# Mutational analysis of a nanobody designed against a DUF1905 protein

The target was a DUF1905 domain-containing protein from Actinomycetota.

Target sequence: MDDYEFSAELWIWQARQEDGWTFLSVPDEVSEEIRAYAASRPPTGFGSVRVSVTIEDSTWQTSVFPGDSGRYALPIKKAVRRAQGIEAGDVATVRLRIIDS

Starting nanobody, numbered sequentially: QVQLVESGGGSVQAGGSLRLSCAASGSVSSVFAYGWFRQAPGKEREGVAALNVPLGLTYYADSVKGRFTVSLDNAKNTVYLQMNSLKPEDTALYYCAATNDFIDRGEYPSAFSYWGQGTQVTVSA

This is the structural model for those sequences.
């Protein structure tokens, strides 16, 4: 089983307006696992890796992207933020699984 | 509602350099990714380079990697494609593209919603 569980803070990429994107940084240990998986696969466009993500009762599929700090960035879509009542600055507990495709 | 205007195309000898510009206007604060595409006569439009705005991530086609560089000037809302060591096979009509939608990959034209009219690059032997 390749589920990873961790807690991390949501942050917003500063857009010039309030329509910025909300992300969560994947901790170093999990990011190293994702990077190792990505290195074993053909390159993708932005270096992204497809994942299944669960926060509380919300489960959805998305991609994680390489970040500047060596940590992957996980986008948290608006529907999930609304359903879970979370926003930038909050800490969420995340369960993440790499989708092998 | 994003408008894109390319400039900087022209003719150059093989080994030369050109810099393409793409001025973006309209609802540009919501753009998630910019892309550069090209199409030679009789061929499909192909991805050349792309840039993910929030994270600064880039994509380059294997055929241009190491020779082309995509960049964004956020203050001017202008995307650049610096093309070095140009080859005759780089001859094509080059398009700037943008999307407000989240996308995983920047090499596919179908992922982009807004398009410029293109600028011609011709590289002679």

All structures and effects on binding were computed, and none was measured.

(1) When S29T was introduced into the binder, predicted binding stayed about the same. In CDR1, S29 had packed against target Q17, whereas threonine only grazed target R16, suggesting that the original contact contributed little. The starting design remained the template, the best design so far and the parent of the next variant.

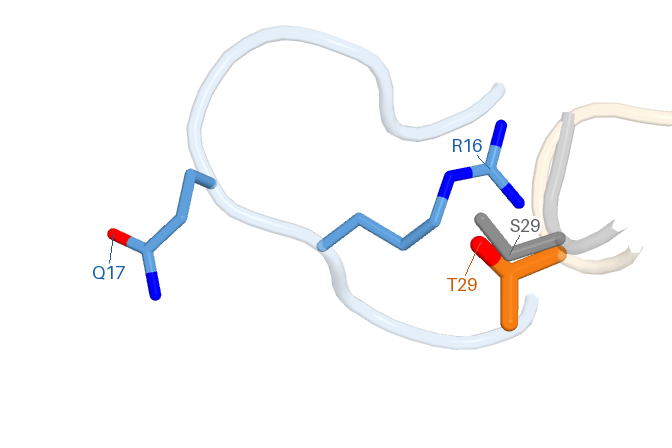
S29T near target R16 and Q17, with the old side chain in gray, the new one in orange and target residues in blue. Here and below, any dashes link polar atoms that lie close in one sampled model; the description keeps to bonds found in a majority of the models.

(2) For P54I+I103W, predicted binding went down sharply. In CDR2, isoleucine kept the proline's backbone hydrogen bond to target W13 and its packing against target W13, W21 and F23. In CDR3, tryptophan lay against target R50 and T62 instead of F46, while binder D104 lost its salt bridge to target R50 and hydrogen bond to target S63. The bulky indole may have displaced its neighbor, although neither mutation was tested alone.

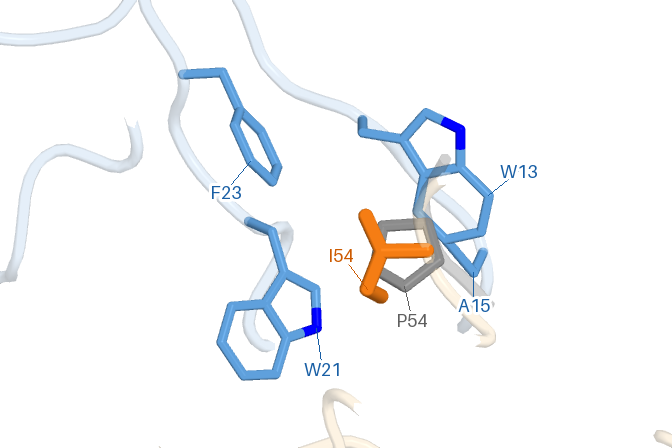
P54I with target W13, A15, W21 and F23.

(3) The S29Y+E107D mutant was classified as affinity-neutral in the prediction and was not kept. Tyrosine at position 29 rested on target R16 instead of Q17. In CDR3, E107 had only brushed target G45, and the shorter aspartate made no lasting contact. Both positions appeared peripheral.

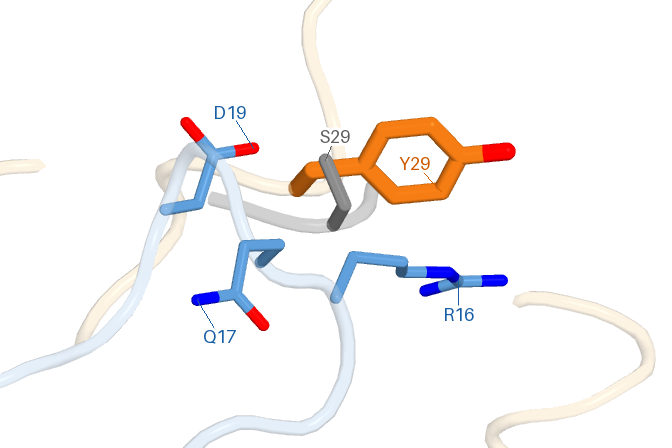
S29Y with target R16, Q17 and D19.

(4) With P54N+D104N in place, predicted binding fell steeply. The binder could not be placed reliably, so new contacts could not be assigned. The mutations removed both the proline ring that lay among three target aromatics and the negative charge that paired with target R50, and either loss could have been responsible.

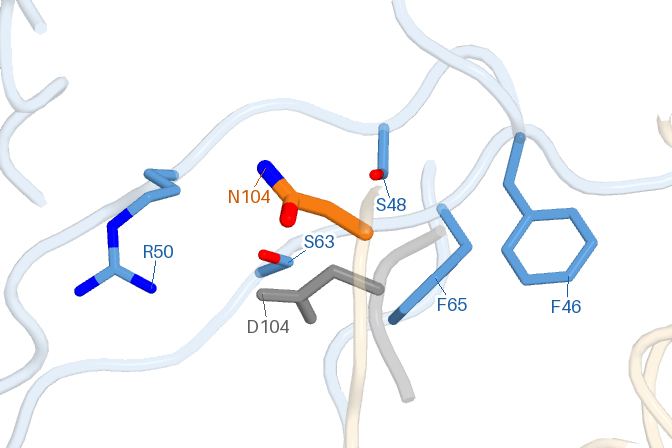
D104N with target F46, S48, R50, S63 and F65.

(5) The L55Y+T58S variant was expected to bind far less tightly than the template. In CDR2, L55 had packed against target F23, F65 and A73. Tyrosine kept the last two and reached target W11 and G67, but left F23, perhaps because the ring was too large for the leucine's site. Position 58 made only glancing contact as either residue, making L55Y the likelier, though unproven, cause.

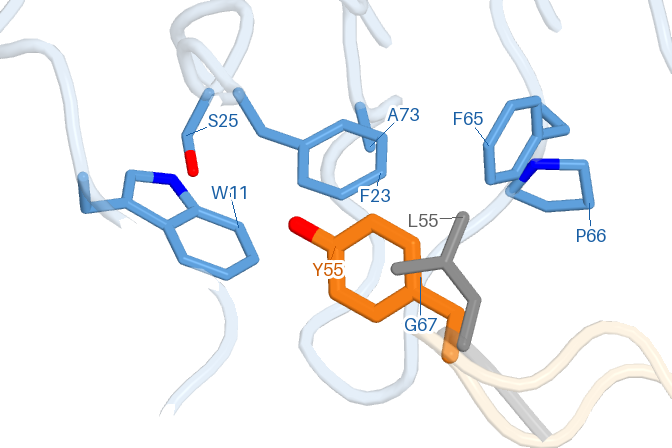
L55Y with target W11, F23, F65, G67 and A73.

(6) The computed binding call for N52D+F102Y was a loss. Aspartate at CDR2 position 52 still packed against target F46, but placed a charge beside that nonpolar ring. In CDR3, tyrosine retained the phenylalanine's contacts with target F65 and P75 and added target W21 and T62. Binder D104 gained a backbone hydrogen bond to target F46 but lost its salt bridge. Added polarity in a hydrophobic region may have outweighed the new contacts.

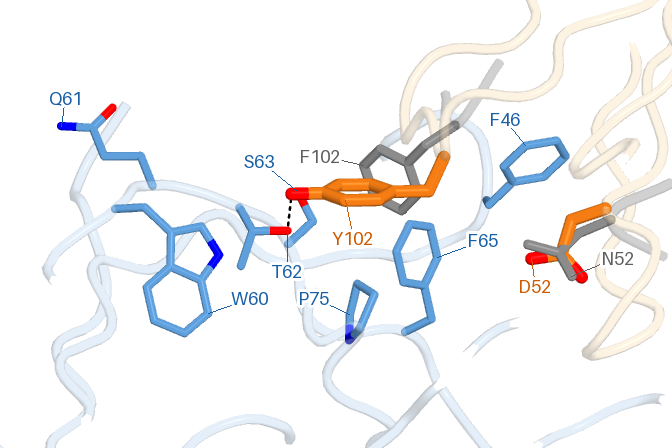
F102Y and N52D with target F46, T62, F65 and P75.

(7) Introducing L51H+L57T into CDR2 was predicted to weaken binding. Position 51 scarcely met target F46 before or after. L57 had spanned target F46, F65 and P66, whereas the smaller, more polar threonine reached only P66. Reduced cover of the two phenylalanines plausibly contributed, although the histidine could also have disturbed the binder itself.

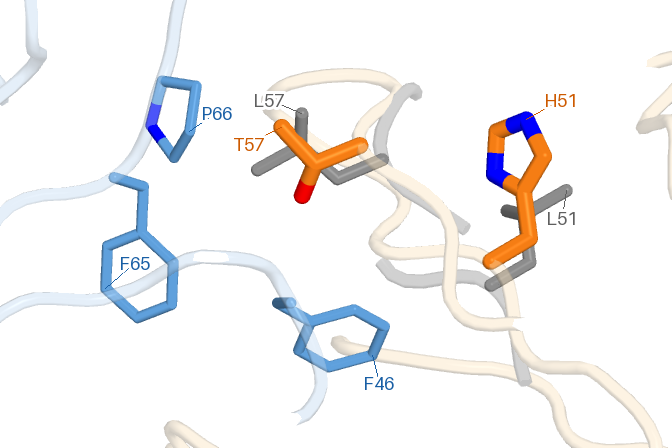
L57T and L51H with target F46, F65 and P66.

(8) For F32L+P54S, predicted binding dropped a long way, and no dependable bound arrangement emerged. In the template, both F32 of CDR1 and P54 had packed against target W21. Replacing the two rings at once may have left this tryptophan poorly supported, but their contributions could not be separated.

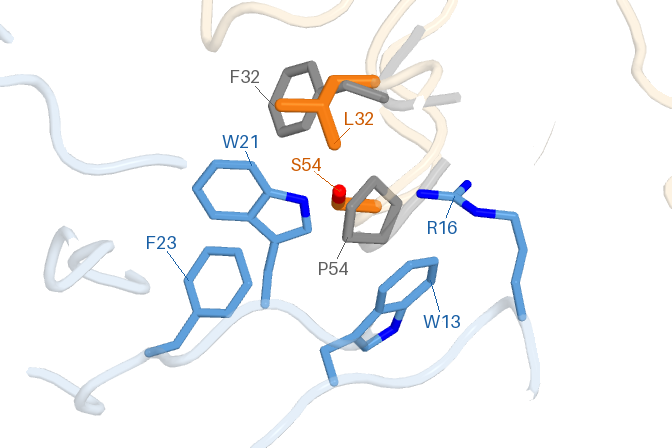
P54S and F32L with target W13, R16, W21 and F23.

(9) The N100Y+D104F mutant, altered twice in CDR3, was classified as affinity-reducing in the model. N100 had been marginally in touch with target W21, and tyrosine found no steady partner. Phenylalanine at position 104 preserved the backbone hydrogen bond to target S48 and lay against target R50 and S63, but could form neither the salt bridge nor the side-chain hydrogen bond. This polar patch seemed better matched by a carboxylate.

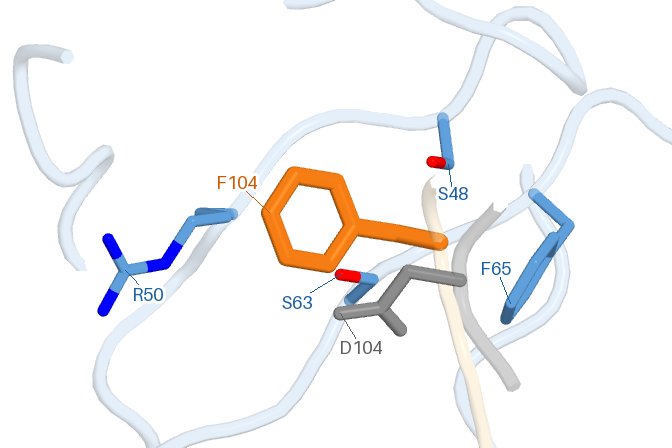
D104F with target S48, R50, S63 and F65.

(10) With P54T+D104K in place, predicted binding fell severely, and the complex could not be modelled with confidence. Threonine replaced the proline at the aromatic cluster, and lysine put a positive charge where aspartate had faced target R50. Repulsion was plausible, but the neutral pair in variant 4 had also caused a large loss.

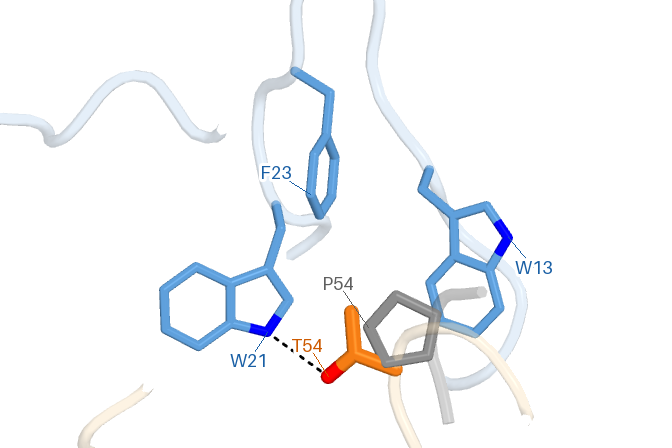
P54T with target W13, W21 and F23.

(11) Taken alone, F102I was expected to bind the target more tightly than the template. Isoleucine maintained the packing against target F65 and P75 and added target W21. Elsewhere, binder F32, A33 and N74 gained contacts with target F65, F46 and W13, respectively. Tyrosine had also reached W21 in variant 6, so the benefit may have come from a compact, nonpolar shape that let the surfaces settle together. This variant became the template.

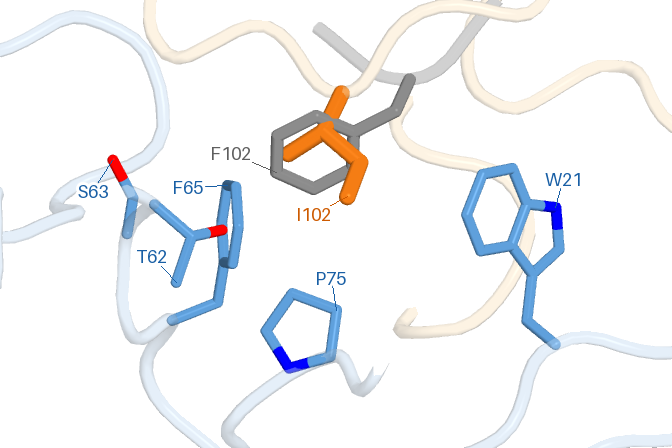
F102I with target W21, F65 and P75.

(12) The computed binding call for A33V+G106P was a gain. In CDR1, valine kept the alanine's contact with target F46 while offering more nonpolar surface. In CDR3, G106 had lacked a stable contact, whereas proline packed against target G45 and F46 and may have stiffened the loop. Binder I103 left target F46, and binder S30 formed a backbone hydrogen bond to target W21. Both mutations were carried forward.

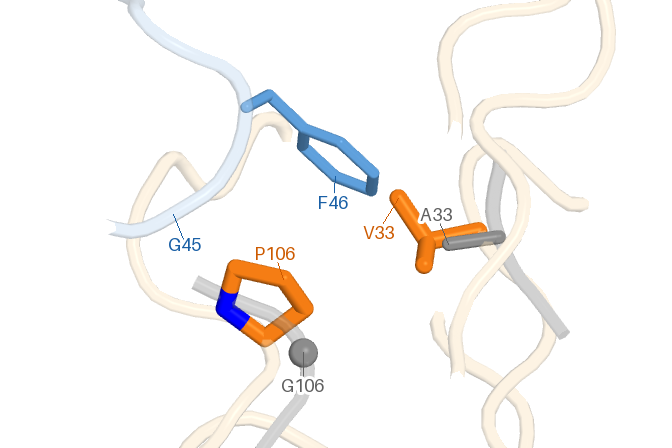
G106P and A33V with target G45 and F46.

(13) When E107L was introduced, predicted binding remained about the same, and the template was retained. The glutamate had skimmed target G45, and leucine made no persistent contact. Binder L57 and R105 lost their packing against target P66 and T44, respectively, at no evident cost. As in variant 3, position 107 seemed to matter little.

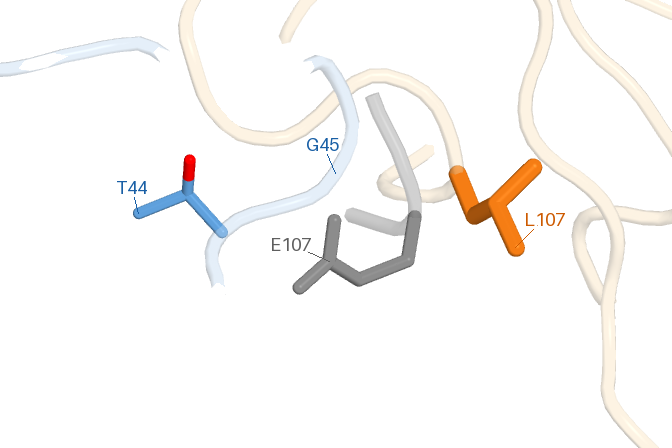
E107L with target T44 and G45.

(14) For P54M+P106G, predicted binding went down. Methionine reproduced the contacts of P54 with target W13, W21 and F23, including the backbone hydrogen bond. Reversion to glycine at position 106 left only a faint contact with target F46, and binder Y59 lost its packing against target G45. This was consistent with a useful role for P106, although greater flexibility at position 54 could also have contributed.

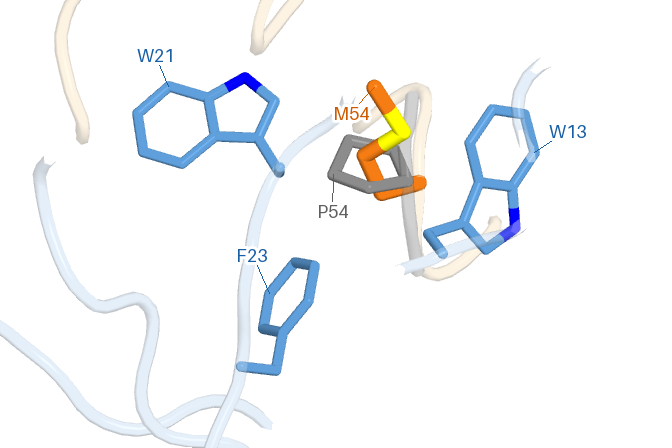
P54M with target W13, W21 and F23.

(15) The P54W+Y59N mutant was predicted to be affinity-reducing. Tryptophan kept the three aromatic partners and extended to target R16 and G20, but the backbone hydrogen bond to target W13 disappeared, as did the packing of binder V53 against that residue. Asparagine at CDR2 position 59 still lay against target G45 and F46 and added a hydrogen bond to the G45 backbone. The extra contacts apparently did not offset a poorer fit at W13 or the missing tyrosine ring.

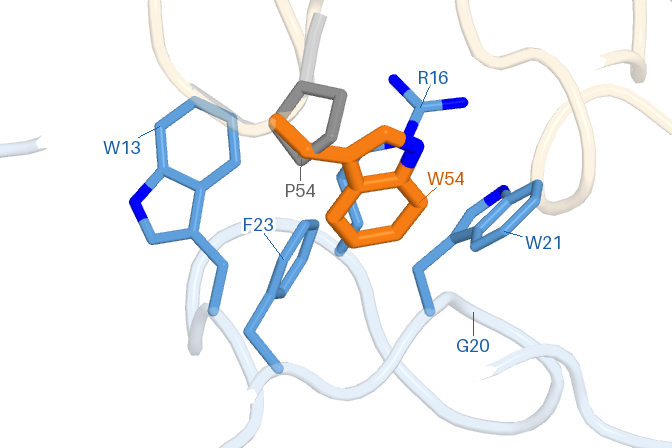
P54W with target W13, R16, G20, W21 and F23.

(16) With D101K+F112Y in place, predicted binding rose. Neither CDR3 position contacted the target consistently before or after, and the backbone hydrogen bond from binder S30 to target W21 was lost. The contacts therefore did not explain the result, and an effect on loop conformation or overall charge remained conjecture. Both mutations entered the template.

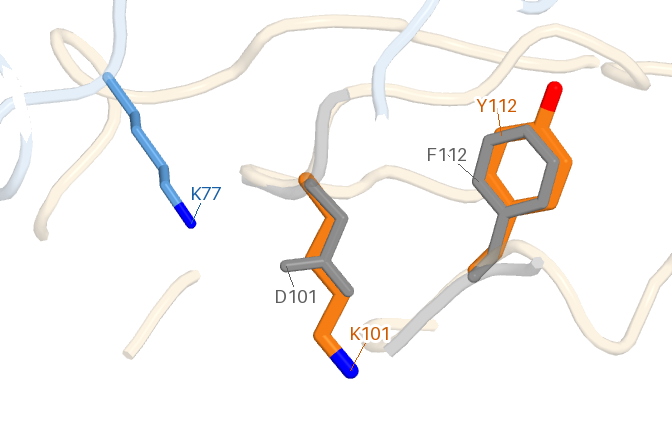
D101K and F112Y, shown with target K77.

(17) The V53T+L57I variant was expected to bind less tightly than the template. In CDR2, V53 had packed against target W13, which the more polar threonine hardly reached. Isoleucine retained all of the leucine's partners, target F46, F65 and P66, and binder S30 regained its hydrogen bond to target W21. Weaker packing at W13 was the more apparent explanation, although the change in branching at position 57 could not be excluded.

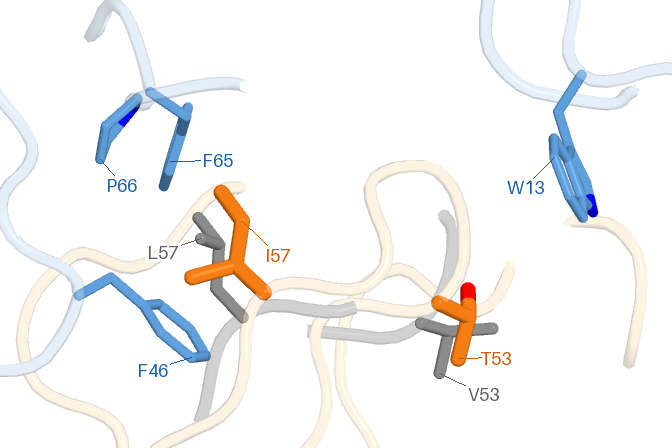
L57I and V53T with target W13, F46, F65 and P66.

The best design overall was variant 16, which carried A33V, D101K, F102I, G106P and F112Y. It was predicted to bind far better than the starting nanobody, with a confidently modelled interface.

Final sequence: QVQLVESGGGSVQAGGSLRLSCAASGSVSSVFVYGWFRQAPGKEREGVAALNVPLGLTYYADSVKGRFTVSLDNAKNTVYLQMNSLKPEDTALYYCAATNKIIDRPEYPSAYSYWGQGTQVTVSA

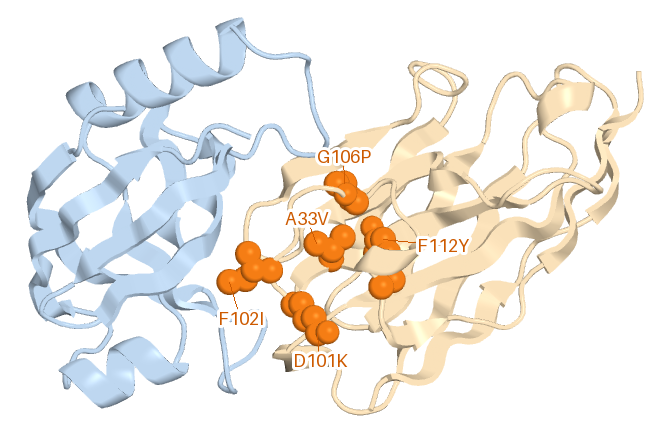
The final complex, with the target in pale blue, the binder in pale orange and side chains that differ from the start as orange spheres.

Overall, the predictions favored close nonpolar packing against the target's aromatic residues. On the target strands, W13, W21, F23 and F65 were covered by binder F32, V53, P54, L55, L57 and I102, with isoleucine preferred to phenylalanine at position 102. The target loop bearing G45 and F46 was best served by binder V33, L57, Y59 and P106, alongside A50 and a neutral N52. Among the polar contacts, framework N74 and N77 hydrogen-bonded to target R16. Aspartate was favored at binder position 104, where it bonded to target S63, although its initial salt bridge to target R50 was absent from the final model. Binder positions 29 and 107 tolerated the substitutions tried.

The predictions argued against replacing binder P54 or D104, adding bulk at positions 55 and 103, or adding polarity at positions 52, 53 and 57. Each of these changes was tested only with a second mutation, so the individual assignments remained tentative.